Client: My target is an Asp23/Gls24 family envelope stress response protein from Bacillota: MPNKIISKDGTITITKDVIADIAGAATIECYGIVGMATQTLQDSLFQLIGTESLNKGISVKTKDDKISIDLYILVSYGTKISVVAQNIIENVRYKVEKLTGVGIEKINVIVQGVRTID

The starting design is an antibody Fv: VH: QVQLVQSGAEVKKPGASVKVSCRASGYSVYDNGLSWVRQAPGQGLEWMGWIMEGFRASDYSQKLQGRVTMTTDTSTNTVYMELRTLQSDDTAVYYCARSYLEITEEPIIPYIAVWGQGTTVTVSS VL: DVVMTQSPLSLPVTLGQPASISCRSSQSLELNDFDNYLNWFQQGPGQSPRRLIYKSSNRDSGVPDRFSGSGSGTDFTLKISRVEAEDVGVYYCMQNLQSPPTFGGGTKVEIK

Here is the predicted structure of the unmutated complex.
Amino acid sequence: MPNKIISKDGTITITKDVIADIAGAATIECYGIVGMATQTLQDSLFQLIGTESLNKGISVKTKDDKISIDLYILVSYGTKISVVAQNIIENVRYKVEKLTGVGIEKINVIVQGVRTID
Amino acid sequence: QVQLVQSGAEVKKPGASVKVSCRASGYSVYDNGLSWVRQAPGQGLEWMGWIMEGFRASDYSQKLQGRVTMTTDTSTNTVYMELRTLQSDDTAVYYCARSYLEITEEPIIPYIAVWGQGTTVTVSS
Amino acid sequence: DVVMTQSPLSLPVTLGQPASISCRSSQSLELNDFDNYLNWFQQGPGQSPRRLIYKSSNRDSGVPDRFSGSGSGTDFTLKISRVEAEDVGVYYCMQNLQSPPTFGGGTKVEIK
Repeated sequence: MPNKIISKDGTITITKDVIADIAGAATIECYGIVGMATQTLQDSLFQLIGTESLNKGISVKTKDDKISIDLYILVSYGTKISVVAQNIIENVRYKVEKLTGVGIEKINVIVQGVRTID
Repeated sequence: QVQLVQSGAEVKKPGASVKVSCRASGYSVYDNGLSWVRQAPGQGLEWMGWIMEGFRASDYSQKLQGRVTMTTDTSTNTVYMELRTLQSDDTAVYYCARSYLEITEEPIIPYIAVWGQGTTVTVSS
Repeated sequence: DVVMTQSPLSLPVTLGQPASISCRSSQSLELNDFDNYLNWFQQGPGQSPRRLIYKSSNRDSGVPDRFSGSGSGTDFTLKISRVEAEDVGVYYCMQNLQSPPTFGGGTKVEIK
């Protein structure tokens, strides 16, 4: 189980919600991020998600022994999207792995749009 | 709700240019991406390119490079697609569609979602 | 460019019966063993296309659950569990992993 920590004293299971909460916090601390966004579908308007519900902009998937994270974000003007996305991927991987001990196979950044910070 | 309304049908002669408009509502063309796709009569779909004005970024199909330009007018919330040096095989229905991006590693992956109603462009001598 | 091949080209179906459309890509559409970058669109007669499925199996908002996508790598399938009259039209698969995005040739679904 890729979301389990096994020791001589027993087994700790890290829930998808915990992984998503850590990923959300790590995402919003990165430069160039306005915040997390709702998962946009064909006819829906995306919305900025409040900091108390960041995990609603995050999808955590497990397959066999591997974990994948999708991050739905809004970025600020004047940033290079590839740099912002790479910094997010690096920080989310670092924080999730450091705080949980769970390995992350893939991190995808879905840019829902650009927003002015007023 | 996102809606994309395109300009009306056009008839052009070979060698001319056409400029098709796509006006968005519920959706800022400056803040979000938009793709263009065309469909020749009785044929399948062909991707032409996308534009995301907020990032000052665009990508055009290599087949059409040099002949296509996409621009935005934020005051009217409209994207324009101009195709120059028209030939008869450019006769098609031209669609605009909402786009968004996924960044995984090296590849930037464009998605195509809500489509406009289409604009018929006929090129005939 | 990635070549997308659909079969069949024409699919006559009986109302209430299942239908299945195949799409094959010239290159794998799978990335990192998790996601397959294959999308399905439906175009009704005289209408613009509508996205049904993205990432091979995710139904778009407002798409009936009788539509389902499956497959991985190079081979993908769109299924309609019970065909309804409104399902007539042309169905296209599209890959978006490699630039440019490319579409299959289409499958025309007709009643009968």

How does it sit?

Consultant: Every structure here is computed, and every verdict on binding comes from a prediction of the interface, not a measurement. Numbering is sequential along each chain; H: marks the heavy chain, L: the light, and target residues have no prefix.

CDR-H3 runs along a target strand, with backbone hydrogen bonds from H:L101 to V111 and H:I103 to V109. H:F55 covers a hydrophobic patch nearby, while CDR-L1 meets a lysine-rich surface including K61, K63, K66 and K106.

Client: What happens with H:G54R, L:Y37W and L:S61N? L:Y37 hydrogen-bonds to K106, and the other two have no steady contact.

Consultant: This variant ranks far worse, with no reliable pose. Tryptophan lacks the hydroxyl that suits K106, and arginine may crowd CDR-H2, but their effects cannot be separated.

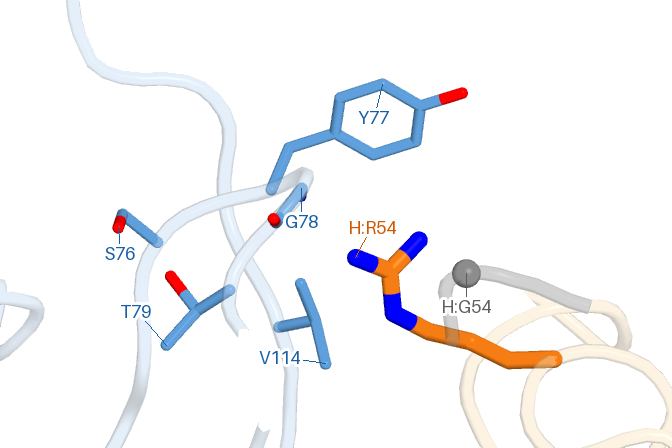
H:G54R near Y77, G78 and V114, with the old side chain gray, the new one orange and target residues blue. The close-ups each come from a single predicted structure, whose polar contacts are dashed; the text goes by what most predictions agree on, which may be fewer bonds.

Client: And H:T104Y with H:A113R, both in CDR-H3? The threonine packs on N108, and the alanine grazes Q42.

Consultant: The ranking is essentially unchanged. H:Y104 lies against K106 and I107, H:R113 reaches L41, and L:F34 picks up K106, but L:R51 and L:D60 lose Q42. Gains and losses may cancel.

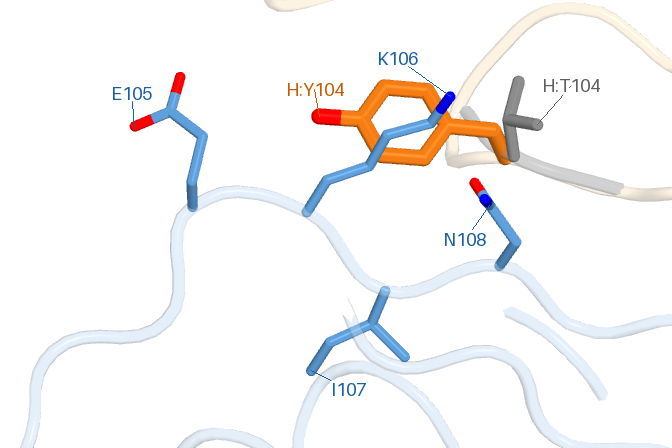
H:T104Y with K106, I107 and N108.

Client: How about H:Y100F, L:L31I and L:Y54G? The old residues rest on I110, K106 and L41, respectively.

Consultant: The modelled interface holds about level. H:F100 shifts to Q112, L:I31 only brushes K106, and L:G54 has no steady contact. Apparently neither the H:Y100 hydroxyl nor the L:Y54 framework ring is essential.

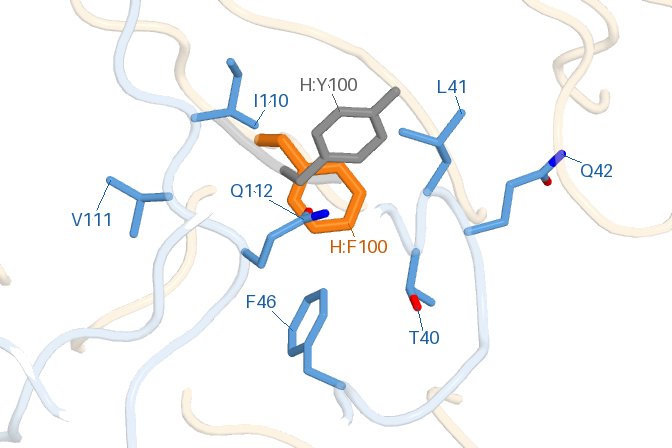
H:Y100F with L41, I110 and Q112.

Client: Consider H:G54A with L:D33G. The glycine has no steady partner; the aspartate has a salt bridge to K66 and a backbone hydrogen bond to K63.

Consultant: That pair ranks worse, and its placement is uncertain. Removing a negative charge beside lysines while loosening CDR-L1 is a plausible cause, though neither edit is isolated.

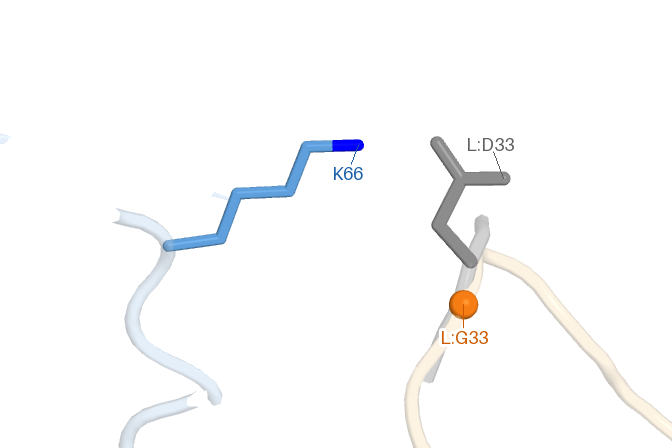
L:D33G beside K66.

Client: What of H:D31W and H:I103V? H:D31 hydrogen-bonds to Y77 and touches V114, while H:I103 packs on helix residues I81 and A85 as it pairs with V109.

Consultant: The modelled interface deteriorates, leaving no dependable pose. Valine may fall short of the helix, or tryptophan may be too bulky for the aspartate's polar site.

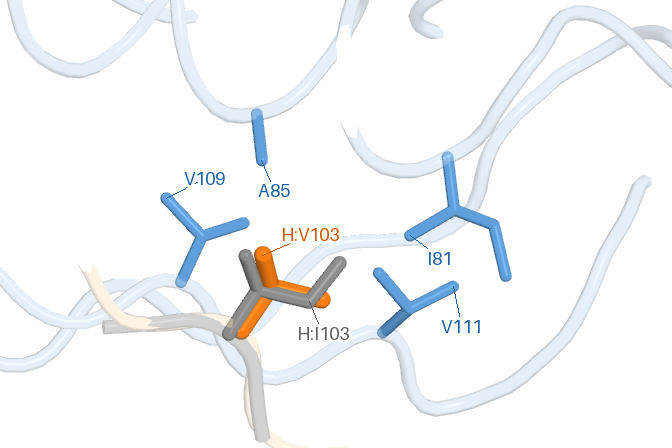
H:I103V with I81, A85 and V109.

Client: Suppose we combine H:Y100H, H:I103K and L:D60Y, changing the residues on I110, on I81 and A85, and on Q42.

Consultant: It ranks worse, and the model cannot place it with confidence. Lysine brings a charge into hydrophobic surroundings, which is likely costly, though the other edits may contribute.

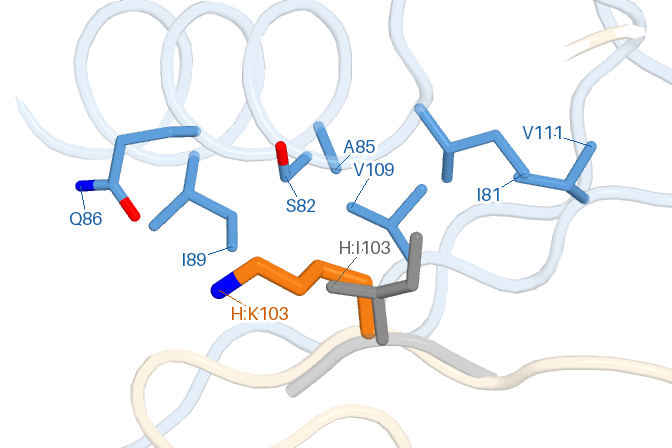
H:I103K among I81, A85 and I89.

Client: And H:I103R with L:F34A? Besides that isoleucine against the helix, this changes a ring lying across K61, T62, K63, K66, I67, S68 and E105.

Consultant: The deterioration is large, with no trustworthy pose. Arginine seems ill suited to the nonpolar site, and alanine can cover little of what the ring does, so both chains probably lose packing.

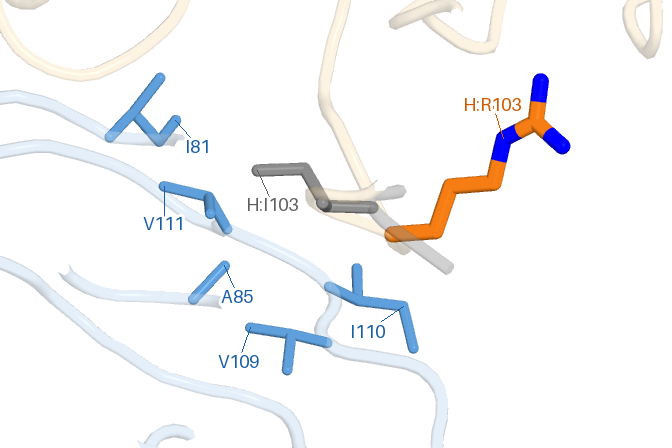
H:I103R near I81, A85 and V109, with the variant laid onto the earlier design's pose.

Client: Where do H:T104W and L:K55N land? H:T104 touches N108; L:K55, in CDR-L2, forms a salt bridge with D70 but sits near the like-charged K61.

Consultant: Far worse in the ranking, with no settled pose. Since tyrosine is tolerated at H:104, I suspect the loss of the charge facing D70, although the larger tryptophan could also clash.

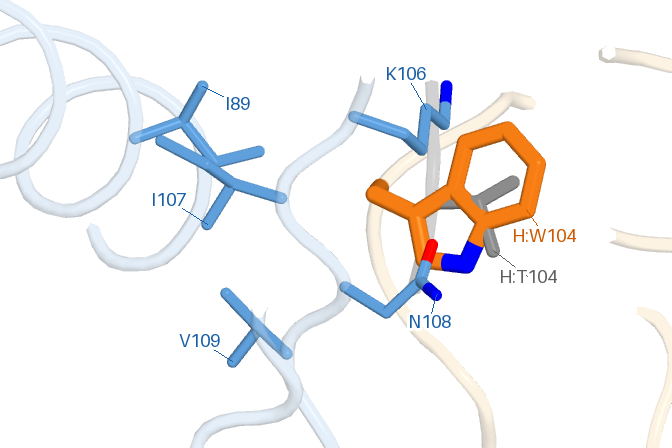
H:T104W with K106, I107 and N108.

Client: What about H:V29F and L:L31I? The valine, in CDR-H1, has no steady target contact, and the leucine packs on K106.

Consultant: This ranks better and replaces the starting design as the current lead. H:F29 still has no steady contact, and L:I31 stays on K106. Elsewhere, H:D31 gains a salt bridge to R115 and L:D33 packs on K63, while L:R51 loses its hydrogen bond to Q42. The edited residues' own contacts don't explain the gain; the loops may settle differently.

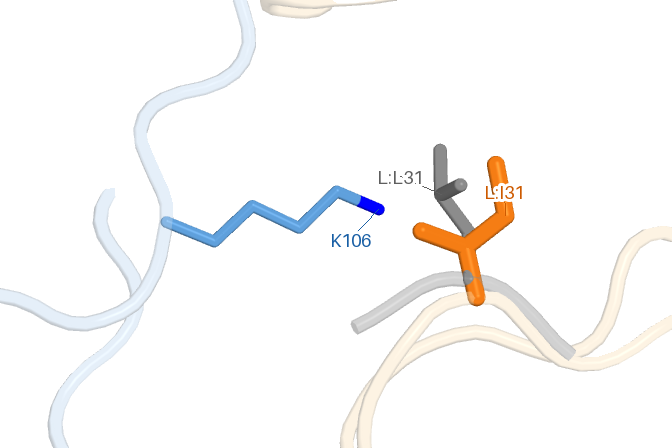
L:L31I beside K106.

Client: On that lead, what do H:Y30H, H:E102L and H:A113K do? H:Y30 lies on Y77 and T116, H:E102 on N108 and I110, and H:A113 just reaches Q42.

Consultant: The modelled interface deteriorates sharply, and no clear pose emerges. Arginine is tolerated at H:113, so lysine there seems less suspect. Leucine may be a poor substitute for glutamate beside the polar N108, but the histidine could matter too.

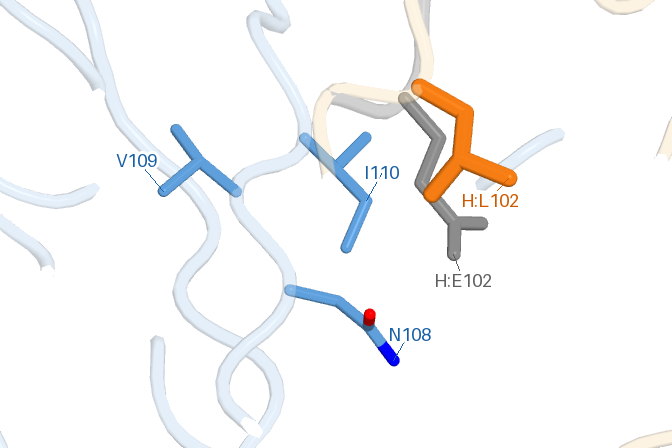
H:E102L with N108, V109 and I110.

Client: Take H:Y30D, H:E53D and H:T104N. The tyrosine touches Y77 and T116, the glutamate nothing steadily, and the threonine N108.

Consultant: The modelled interface improves, so all three are carried into the current lead. H:N104 hydrogen-bonds to N108, H:D30 rests against R115, and H:D53 skims Y77. H:D31 loses its R115 salt bridge, and H:V2 its contact with S44. Amide pairing with N108 and an acid near R115 both plausibly help, but neither can take sole credit.

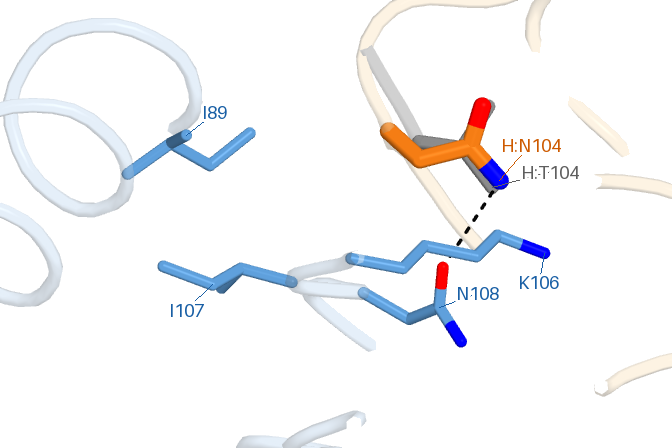
H:T104N with K106, I107 and N108.

Client: How do H:D30Y, H:R98K and H:Y100P fare? H:D30 touches R115. H:R98 hydrogen-bonds to the L41 backbone and packs on F46, while H:Y100 covers L41 and I110.

Consultant: They rank far worse. Only glancing contacts remain at these positions: H:Y30 with V114, H:K98 with L41, Q42 and S44, and H:P100 with I110, V111 and Q112. H:V114 also leaves Q42. Earlier leads carry tyrosine at H:30, so the likelier causes are the lost arginine hydrogen bond and a rigid proline beside the strand pairing.

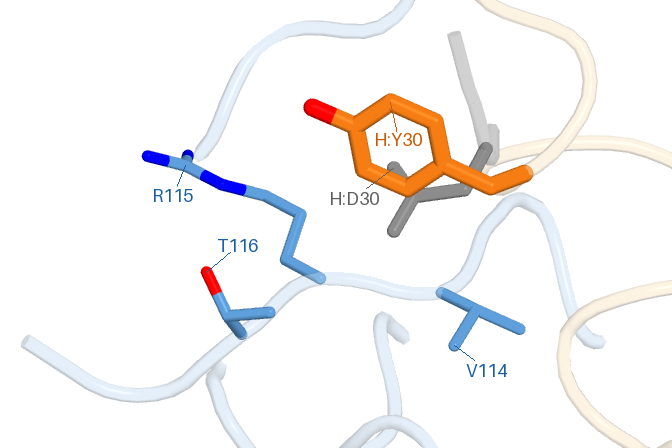
H:D30Y with V114, R115 and T116.

Client: What is the verdict on H:F55D, H:E102Y and H:V114N? H:F55 packs on V75, I81, V111 and V114. H:E102 now hydrogen-bonds to N108 as well as touching I110, and H:V114 meets Q42.

Consultant: A steep deterioration, without a credible pose. Aspartate is a poor match for that hydrophobic patch, and tyrosine may disturb the bond to N108; either could account for it.

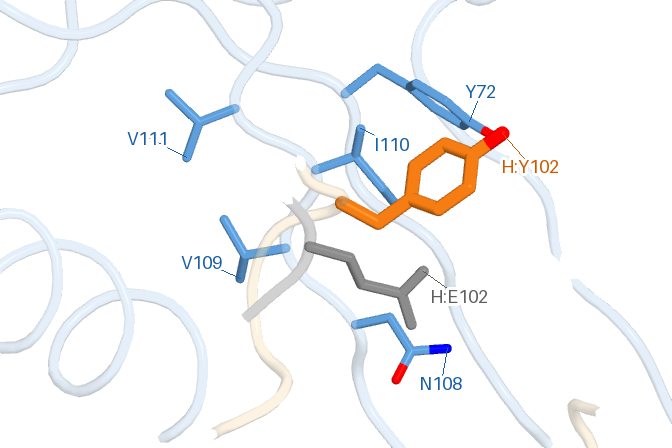
H:E102Y near N108 and I110, with the variant laid onto the earlier design's pose.

Client: And L:D35S with L:S61P? L:D35 forms salt bridges with K61 and K106 and a hydrogen bond with N108, though it is close to the acidic D70. L:S61 grazes T40.

Consultant: The variant ranks far worse and has no firm placement. Serine cannot balance those lysines, which probably outweighs any relief near D70. Proline might also distort CDR-L2.

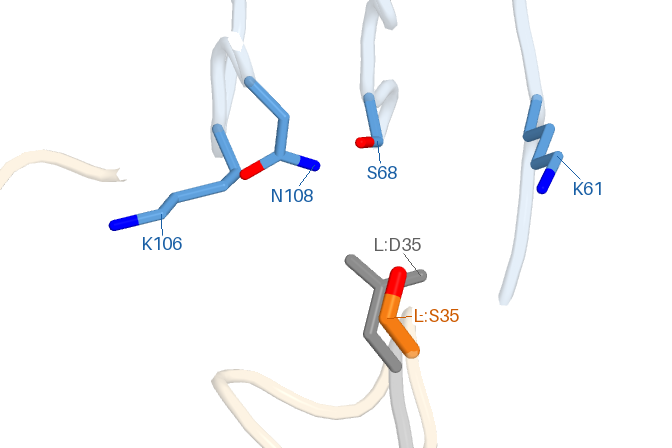
L:D35S with K61, K106 and N108.

Client: What about H:N104E and L:F34D, replacing the amide bonded to N108 and the ring spread from K61 to S68 and onto E105?

Consultant: Here the modelled interface deteriorates badly, and the pose is unresolved. Nearby lysines evidently don't make every acid welcome. As with alanine, aspartate at L:34 probably sacrifices broad packing, and glutamate at H:104 can no longer donate a side-chain hydrogen bond.

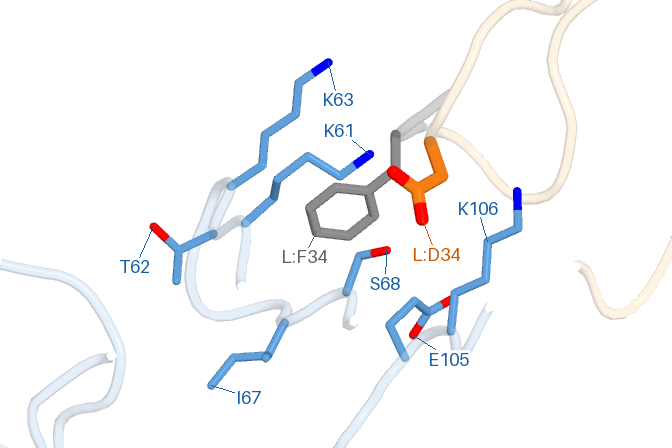
L:F34D near K61, K63 and E105, with the variant laid onto the earlier design's pose.

Client: How does H:G54A do with L:N32S and L:D60A? The glycine now brushes Y77, G78 and V114, the asparagine packs on K106, and the aspartate on Q42.

Consultant: This combination ranks better and becomes the current lead. H:A54 packs on Y77 and V114, L:S32 only skims E105 and K106, and both L:A60 and H:V114 let go of Q42. The added methyl may fill a small gap, though it isn't tested alone. The result also points to L:D33G as the trouble in the earlier H:G54A variant, albeit on a different background.

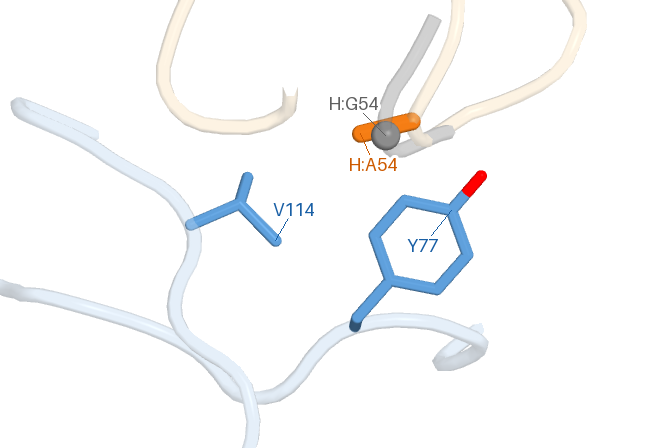
H:G54A with Y77 and V114.

Client: Which design comes out best overall?

Consultant: That last one, which ranks far better than the start and has a confidently predicted interface. It carries H:V29F, H:Y30D, H:E53D, H:G54A, H:T104N, L:L31I, L:N32S and L:D60A: VH: QVQLVQSGAEVKKPGASVKVSCRASGYSFDDNGLSWVRQAPGQGLEWMGWIMDAFRASDYSQKLQGRVTMTTDTSTNTVYMELRTLQSDDTAVYYCARSYLEINEEPIIPYIAVWGQGTTVTVSS VL: DVVMTQSPLSLPVTLGQPASISCRSSQSLEISDFDNYLNWFQQGPGQSPRRLIYKSSNRASGVPDRFSGSGSGTDFTLKISRVEAEDVGVYYCMQNLQSPPTFGGGTKVEIK

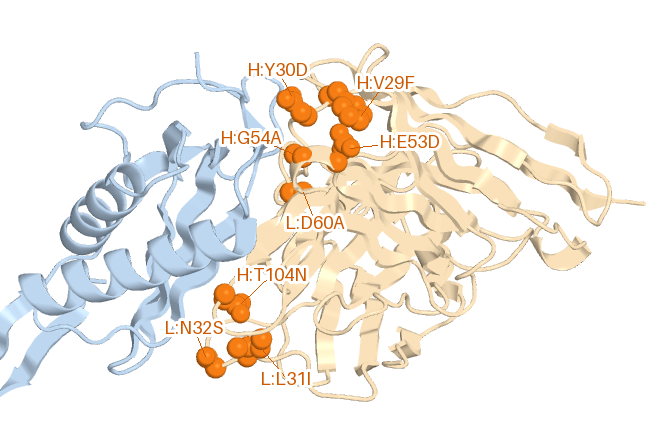
The whole final complex, with the target pale blue, the binder pale orange and side chains that differ from the start as orange spheres.

Client: So what does this target want from a binder?

Consultant: The predictions favor keeping the CDR-H3 backbone paired with V109 and V111, with hydrophobic side chains alongside: H:I103 against I81 and A85, H:F55 on its valine-rich patch, and an aromatic at H:100. A small alanine at H:54 fits against Y77 and V114. Polar H:E102 and H:N104 suit N108, and in the final model H:E105 forms a salt bridge with R93.

On the light chain, they favor the broad ring of L:F34, acids at L:33 and L:35 facing lysines, L:Y37 bonding to K106, and L:K55 opposite D70. Contacts with Q42 appear dispensable.

Since edits always come in groups, the warnings are inferences: avoid charge at H:55 or H:103, shrinking H:I103 or L:F34, proline at H:100, arginine at H:54, and removing the light chain's salt bridges.